The target is a NIPSNAP domain-containing protein from the Terrabacteria group.

Target sequence: MYVIRRVYDVKPGSARKVASLMQQQGDAYTAAGQRSKVTIYFNGGTLPGDTNRVYMQWTDATIDSPYREGVPSVPEAAPFGAQMREHVISNRIEFFEMMIPEKMQAD

Starting nanobody sequence: QLQLVESGGGLVQAGGSMRLSCAASGTISNDDVGWHRQAPGKQRELVAKIFVGFTHYDDSVKGRFTISRDNTKNTVYLQMNSLKVEDTAVYYCAAYDGEFDPKAYWGQGTQVTVSS

Structure prediction before any mutation:
Amino acid sequence: MYVIRRVYDVKPGSARKVASLMQQQGDAYTAAGQRSKVTIYFNGGTLPGDTNRVYMQWTDATIDSPYREGVPSVPEAAPFGAQMREHVISNRIEFFEMMIPEKMQAD
Amino acid sequence: QLQLVESGGGLVQAGGSMRLSCAASGTISNDDVGWHRQAPGKQRELVAKIFVGFTHYDDSVKGRFTISRDNTKNTVYLQMNSLKVEDTAVYYCAAYDGEFDPKAYWGQGTQVTVSS
Repeated sequence: MYVIRRVYDVKPGSARKVASLMQQQGDAYTAAGQRSKVTIYFNGGTLPGDTNRVYMQWTDATIDSPYREGVPSVPEAAPFGAQMREHVISNRIEFFEMMIPEKMQAD
Repeated sequence: QLQLVESGGGLVQAGGSMRLSCAASGTISNDDVGWHRQAPGKQRELVAKIFVGFTHYDDSVKGRFTISRDNTKNTVYLQMNSLKVEDTAVYYCAAYDGEFDPKAYWGQGTQVTVSS
């Protein structure tokens, strides 16, 4: 089981707008079965840490592209992605292993 | 809007080599970029792709073709060695622009013709 995270570097002042669009985009993807339930979080510059960043996080059993051949097309997500584009400086995708009982190591 | 332009196609003798290039108008995300081809009378098929450093090849080209990218030039390459007449097709570059657009961006295609 993996945790998958997209990280968006955004223009100053736009983090909440991008996060709002990402929530709607993520919900559209989940409703279509393209990915599991998403969690959106952000730092718009009001908290310690890396500022002007927005995150979308979900889980999957695989580490293949969510846009690979055979995955459902989700045209309902397109308007949200289009609106995000002008506010996003860059983005990346990150993969993590979930800690599960089978992965516990003894002393 | 991301634009993709293929180049490097042409006529090549069987057993020869050719390198295709796909220049992007902006930064290609690390998500999904690849090459497809369409032979006359056939459906478009995946040839090779890169997903976050993982590569995948169609069985018909494995060991002969190599996909690579140069992020400093926003360019994706397909090195084609030991070419066969069966490799004759229009080759298309495709990239998925992450979370901005749920559909792939396609180039115009470049013709590759392998003569015996």

All structures and binding changes here come from computed predictions of each variant's interface, not from measurements.

## Candidate 1

What do Asp32Ser in CDR1, Phe51Asn in CDR2 and Tyr96Phe in CDR3 do to the starting nanobody?

Result: Predicted affinity falls, so the start remains the working design. Neither version is placed reliably on the target, leaving no contacts to explain the difference.

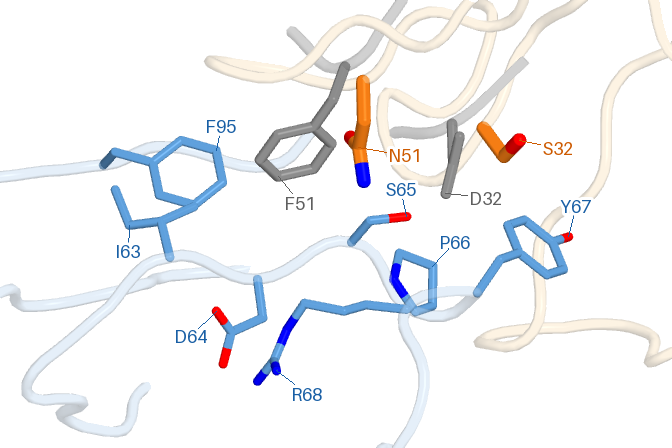
Phe51Asn and Asp32Ser near target Pro66, Tyr67 and Phe95, with old side chains gray, new ones orange and target residues blue. The close-ups each come from a single predicted structure, whose polar contacts are dashed; the description keeps to bonds found in a majority of the models.

## Candidate 2

How does Gly98Pro in CDR3 fare?

Result: It is predicted to improve binding greatly and enters the working design. The nanobody now adopts a well-defined pose, with Pro98 against target Tyr67. Proline offers a nonpolar ring and restricts a backbone that glycine leaves flexible, which may hold CDR3 in a suitable shape.

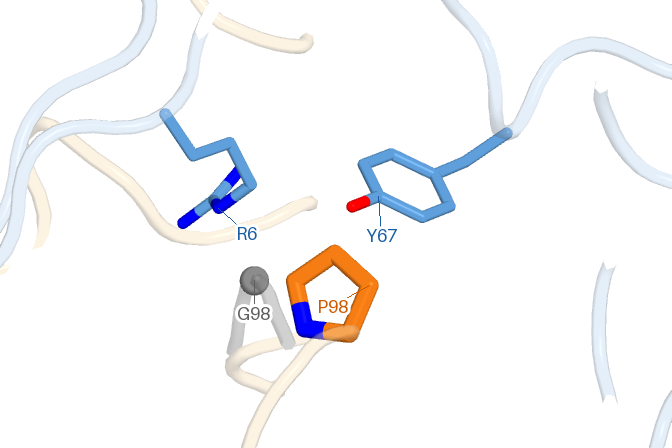
Gly98Pro with target Arg6 and Tyr67.

## Candidate 3

What follows from Ile50Val, Val52Leu and His56Lys, all in CDR2?

Result: The modelled interaction gets much weaker, and the pose becomes uncertain. The old contacts do not explain this: Ile50 has no lasting partner, while Val52 and His56 only graze target Ile93 and Glu69, respectively.

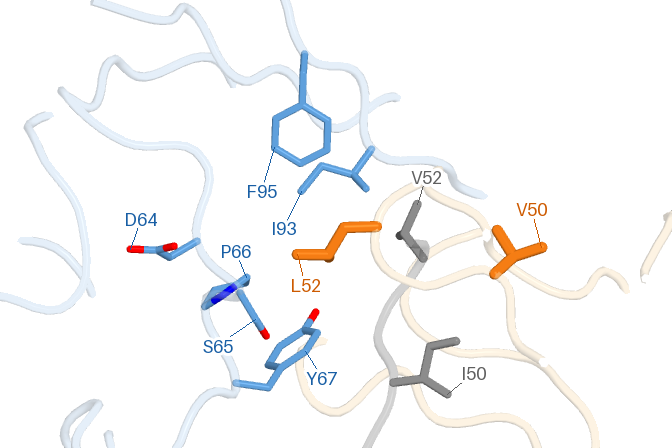
Val52Leu and Ile50Val with target Tyr67, Ile93 and Phe95.

## Candidate 4

What happens with Ile50Val and Phe51Leu in CDR2, plus Pro102Asp in CDR3?

Result: Predicted affinity falls sharply, with no dependable pose. Of the replaced residues, only Phe51 steadily touches the target, at Ser65, Pro66, Tyr67 and Ile93. The smaller leucine may cover that patch poorly in this design, though its effect is not isolated.

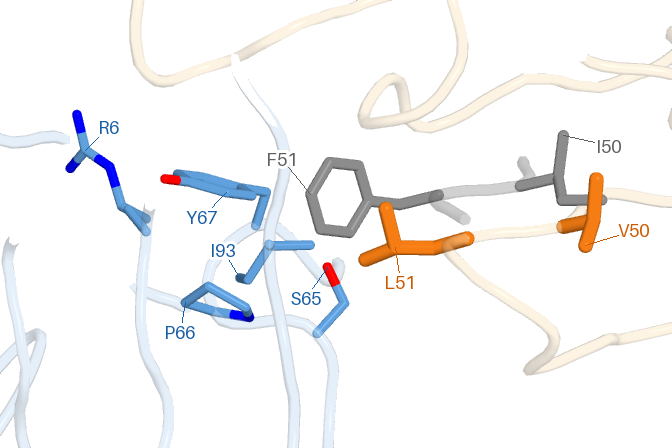
Phe51Leu and Ile50Val with target Ser65, Pro66, Tyr67 and Ile93.

## Candidate 5

How does CDR2 respond to Phe51Tyr and Phe54Arg?

Result: The pair is predicted to impair binding severely, and the nanobody's placement becomes unclear. In the working design, Phe54 lies against target Ile63, Asp64, Ser65 and Phe95, beside the patch under Phe51. A hydroxyl and a charge may be costly to bury on this partly hydrophobic surface.

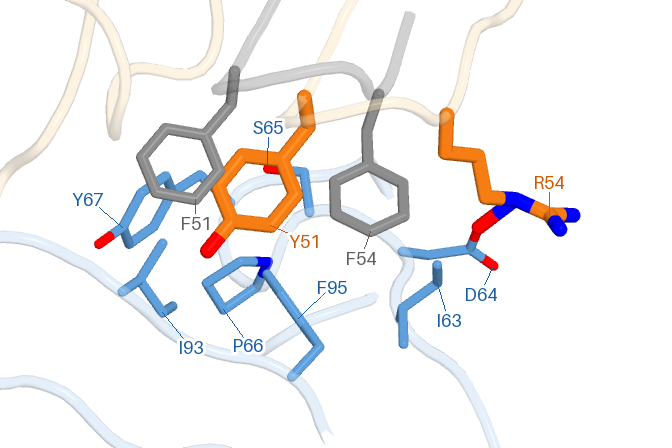
Phe51Tyr and Phe54Arg with target Ile63 through Tyr67, Ile93 and Phe95.

## Candidate 6

What comes of Asn30Val, Phe51Tyr and Phe100Tyr, one in each CDR?

Result: The modelled interaction weakens greatly, leaving no reliable pose. Valine cannot reproduce the side-chain hydrogen bond from Asn30 to the backbone of target Asn91. Phe100 nestles among target Tyr8, Gly81, Arg85, Val88 and Asn91, where a hydroxyl may not fit. Any of the mutations could be responsible.

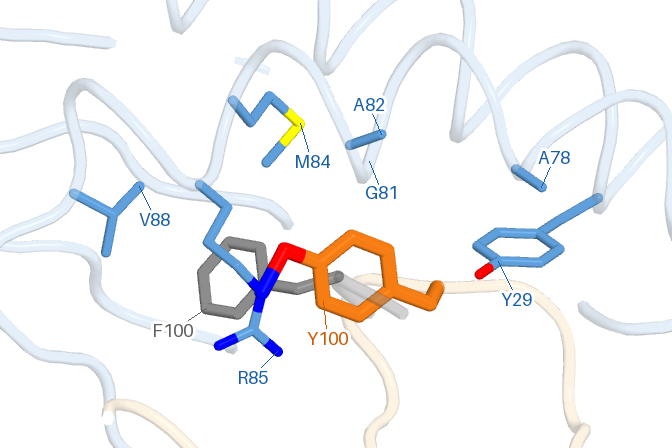
Phe100Tyr with target Gly81, Met84, Arg85 and Val88.

## Candidate 7

What does Glu99Gly in CDR3 do alone?

Result: Predicted affinity drops steeply. Glu99 forms salt bridges with target Arg6 and Arg35 and hydrogen bonds with target Tyr8, Tyr67 and, through its own backbone, Gln25. Glycine manages only a backbone hydrogen bond to Tyr8. The pose shifts and binder Phe51 leaves target Pro66 and Tyr67, suggesting that the glutamate anchors this design.

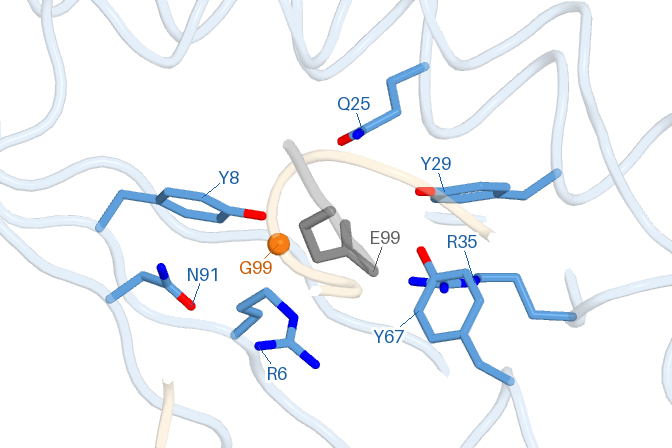
Glu99Gly with target Arg6, Tyr8, Gln25, Arg35 and Tyr67.

## Candidate 8

What if Glu99Gly comes with Asp32Glu and Asp101Gly?

Result: Binding is predicted to suffer badly, and the pose is unresolved. CDR3 gives up both the Glu99 carboxylate and the salt bridge from Asp101 to target Arg85. Lengthening Asp32, which only brushes target Tyr67, apparently cannot compensate.

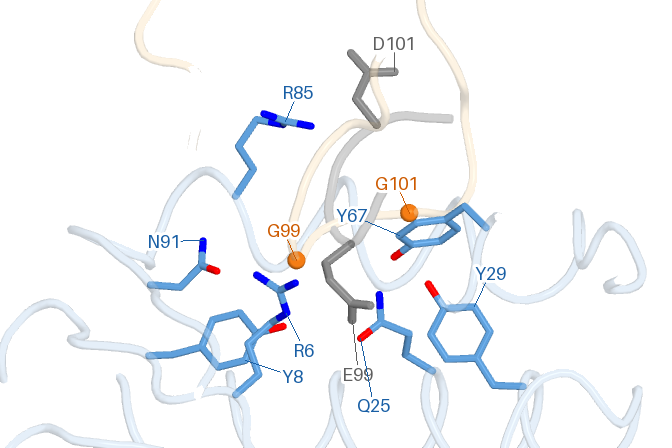
Glu99Gly and Asp101Gly with target Arg6, Tyr29 and Arg85.

## Candidate 9

How do Phe51Leu, Glu99Gly and Ala104Arg fare together?

Result: The modelled interaction is far weaker, with no trustworthy placement. Ala104 in CDR3 has no regular target partner, so losing the Glu99 salt bridges, and perhaps the Phe51 packing, seems the likelier cause.

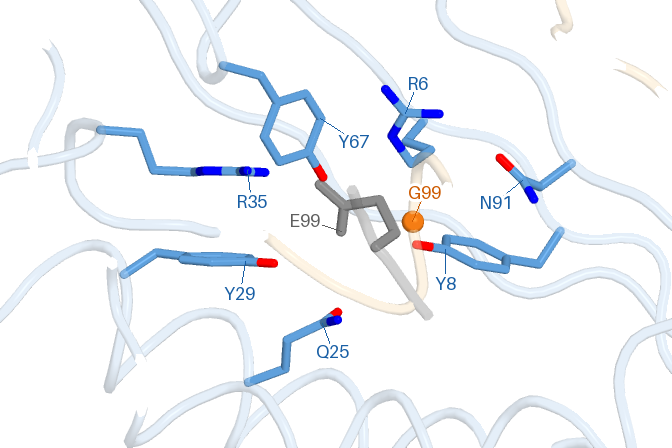
Glu99Gly with target Arg6, Tyr8 and Arg35.

## Candidate 10

What is the effect of Asp32Glu, Glu99Gly and Pro102Asp?

Result: Predicted affinity rises, and all three join Pro98 in the working design. The longer Glu32 packs against and hydrogen-bonds to target Tyr67. Unlike the proline it replaces, Asp102 rests on the target helix at Gly81, Ala82 and Arg85, forming a salt bridge with that arginine. The Gly99 backbone bonds to target Tyr8 and Gln25.

CDR2 also rearranges: Lys49 and His56 meet target Tyr67, while Phe51 loses its packing against target Ser65, Pro66 and Ile93. Since Glu99Gly alone is unfavorable, one or both new acids probably compensate for it.

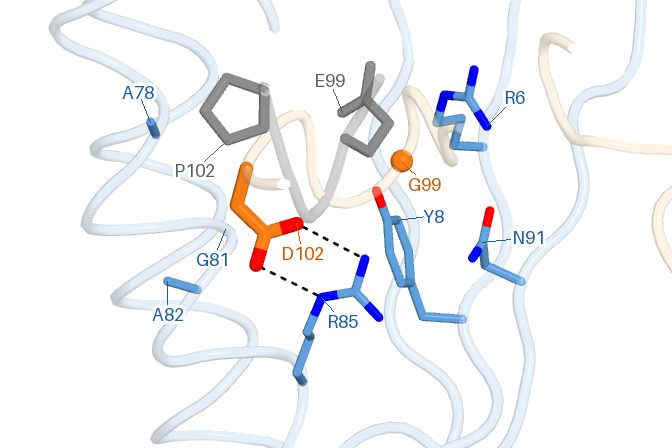
Glu99Gly and Pro102Asp with target Tyr8, Gly81, Ala82 and Arg85.

## Candidate 11

What do Phe51Leu and Val52Leu do in CDR2?

Result: The modelled interaction gets stronger, and both are carried forward. Phe51 by now only skims the target, whereas Leu51 packs against target Pro66. Leu52 reaches the hydrophobic target strand residues Ile93 and Phe95, which the shorter valine misses. Both mutations appear in earlier rejected candidates, so their value probably depends on the surrounding sequence.

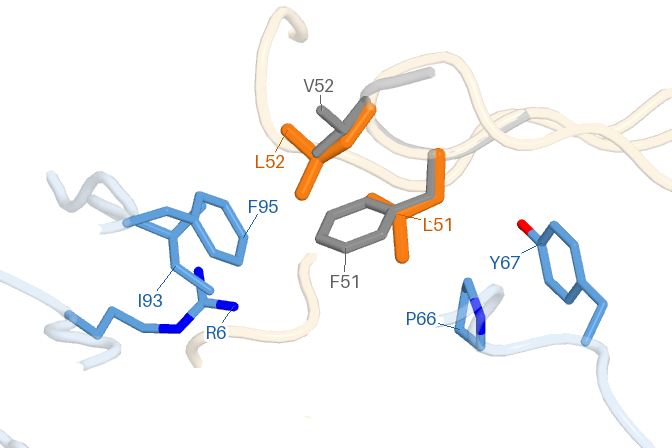
Phe51Leu and Val52Leu with target Pro66, Ile93 and Phe95.

## Candidate 12

What happens with Ile50Val in CDR2 and Ala104Asp in CDR3?

Result: They are predicted to impair binding. Position 50 stays marginal, and binder Asp104 and Lys49 gain salt bridges to target Arg68 and Glu69, respectively. However, binder Glu32 loses its hydrogen bond to target Tyr67 and nears the like-charged Glu69, while binder Phe54 leaves target Asp64 and Ser65. These costs may outweigh the new bridges.

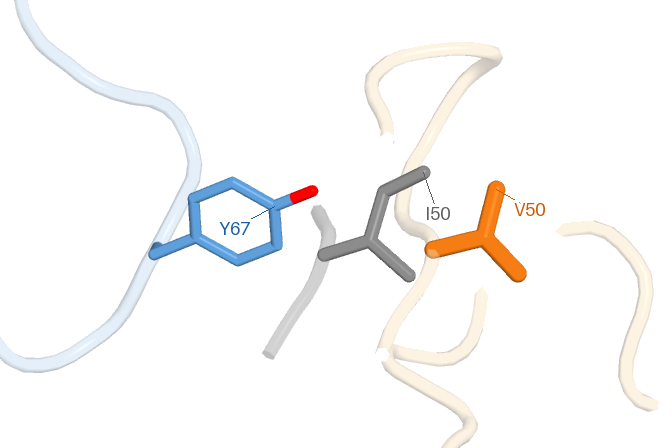
Ile50Val with target Tyr67.

## Candidate 13

How does the design take Glu32Met in CDR1 with Thr55Met and His56Ile in CDR2?

Result: Predicted affinity plunges. Glu32 and His56 both engage target Tyr67, and Thr55 grazes it, but none of their nonpolar replacements keeps a contact. The pose shifts, bringing binder Asp31 to target Arg6 and Tyr67 while pulling the CDR2 leucines off target Pro66 and Ile93. The original grip on Tyr67 may help position the nanobody.

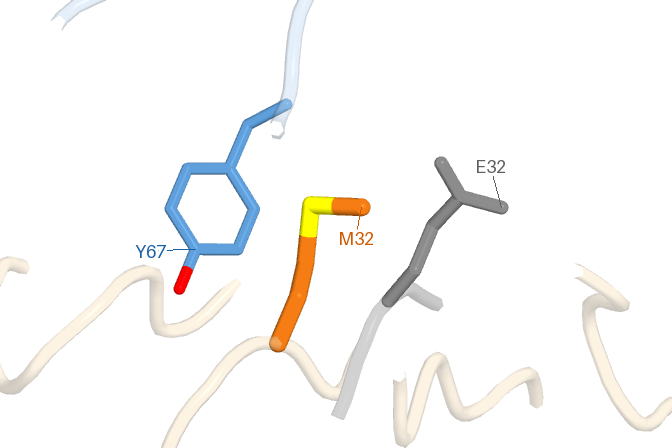
Glu32Met with target Tyr67.

## Candidate 14

What does His56Lys do by itself?

Result: Predicted binding is essentially unchanged, and the working design keeps histidine. Lysine also lies against target Tyr67, plausibly through its long aliphatic stem, although binder Asn30 loses touch with target Arg92.

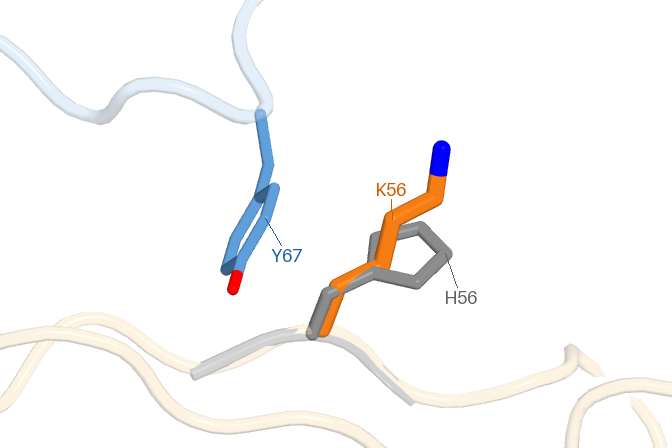
His56Lys with target Tyr67.

## Candidate 15

What follows from Asp97Glu in CDR3?

Result: The modelled interaction becomes much weaker. Position 97 trades a hydrogen bond with target Asn91 for a salt bridge with target Arg85. The binder's Pro98 backbone picks up Asn91, but Leu52 leaves target Ile93 and the Phe100 backbone loses its bond to target Gln25. The extra length appears to disturb the wider fit despite preserving the charge.

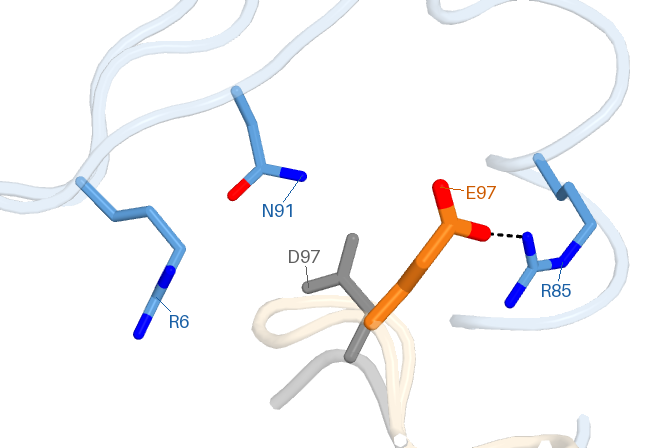
Asp97Glu with target Arg6, Arg85 and Asn91.

## Candidate 16

How do Phe54Asn and Thr55Gln in CDR2 fare?

Result: Predicted affinity declines. Phe54 covers the target loop from Asp64 to Tyr67, whereas neither new amide holds a contact. The nanobody shifts, with CDR1 meeting target Ser90, Asn91 and Ile93. The broad aromatic ring probably helps keep CDR2 on the loop.

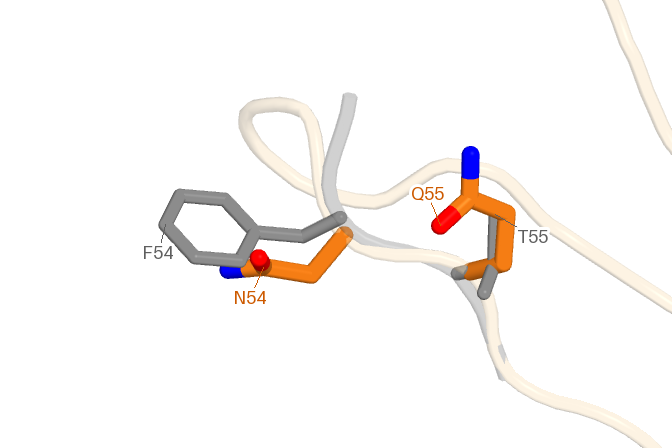
Phe54Asn and Thr55Gln, with the previous binder overlaid on the new pose.

## Candidate 17

What comes of Leu51Trp in CDR2 with Asp97His and Asp102Ala in CDR3?

Result: The combination is predicted to impair binding heavily, and no clear pose emerges. It removes the aspartates that bond to target Asn91 and Arg85, and tryptophan may crowd target Pro66. These effects cannot be separated.

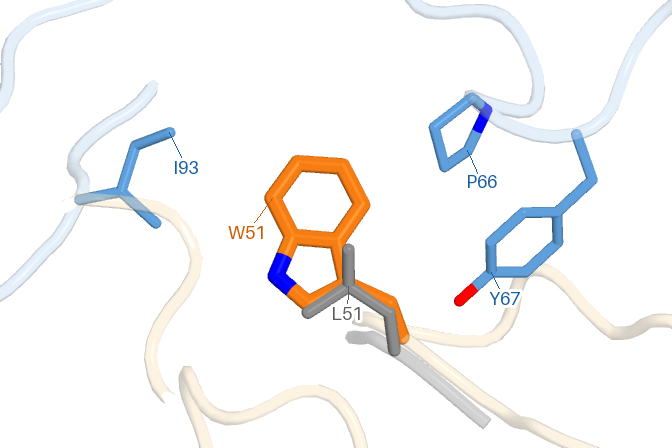
Leu51Trp with target Pro66, Tyr67 and Ile93.

## Candidate 18

What do Asp97Asn and Gly99Arg do in CDR3?

Result: Predicted affinity falls a long way. Asn97 preserves the hydrogen bond to target Asn91, but Arg99 brings a positive charge against target Arg6. Binder Phe100 and Asp101 also lose hydrogen bonds to target Gln25 and Tyr29, respectively. Repulsion and crowding at position 99 are plausible causes, though neither mutation is tested alone.

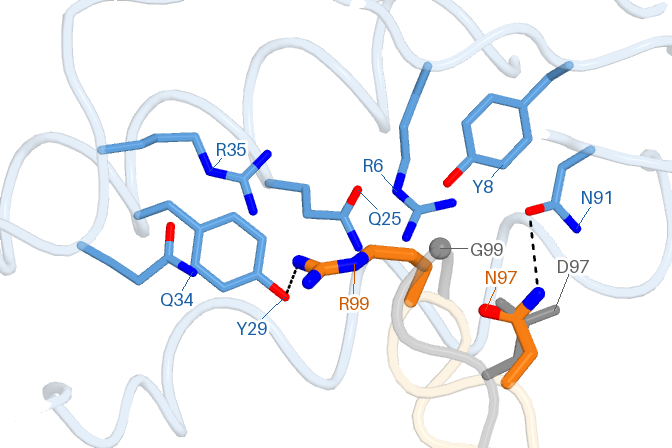
Gly99Arg and Asp97Asn with target Arg6, Gln25, Tyr29 and Asn91.

## The final design

Candidate 11 is the best overall, with far stronger predicted binding than the start. It carries Asp32Glu, Phe51Leu, Val52Leu, Gly98Pro, Glu99Gly and Pro102Asp.

Final sequence: QLQLVESGGGLVQAGGSMRLSCAASGTISNDEVGWHRQAPGKQRELVAKILLGFTHYDDSVKGRFTISRDNTKNTVYLQMNSLKVEDTAVYYCAAYDPGFDDKAYWGQGTQVTVSS

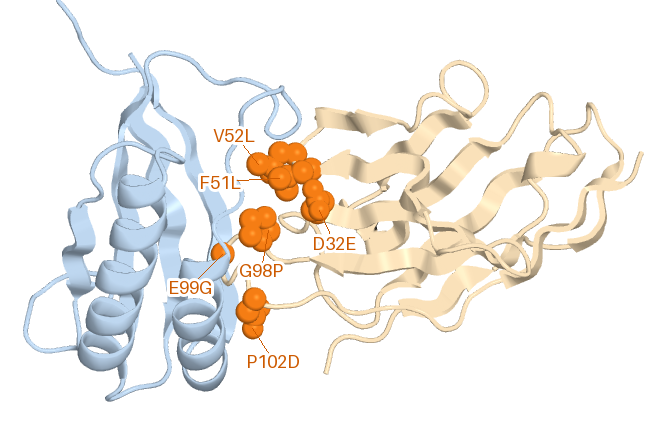
The final complex, with the target pale blue, the binder pale orange and the mutated side chains as orange spheres.

## What the target wants

In CDR3, the predictions favor proline at 98 and a short aspartate at 97 facing target Asn91. Aromatic Phe100 lies on the target helix around Met84, while Asp101 and Asp102 bond to target Tyr29 and Arg85. Position 99, near target Arg6, suits glutamate in the earlier design, and glycine is favored only alongside Glu32 and Asp102.

In the other loops, they favor glutamate at 32 and histidine or lysine at 56 against target Tyr67. Hydrophobic Leu51, Leu52 and Phe54 cover the target's Pro66 loop and its Ile93 and Phe95 patch.

The predictions argue against lengthening Asp97 or removing Glu99 without compensation. Less certainly, because the mutations come in groups, they disfavor positive charge at 99, polar residues at 54, tyrosine or tryptophan at 51, and nonpolar replacements at 32 and 56. A new salt bridge is no guarantee of better predicted binding when existing packing and hydrogen bonds are lost.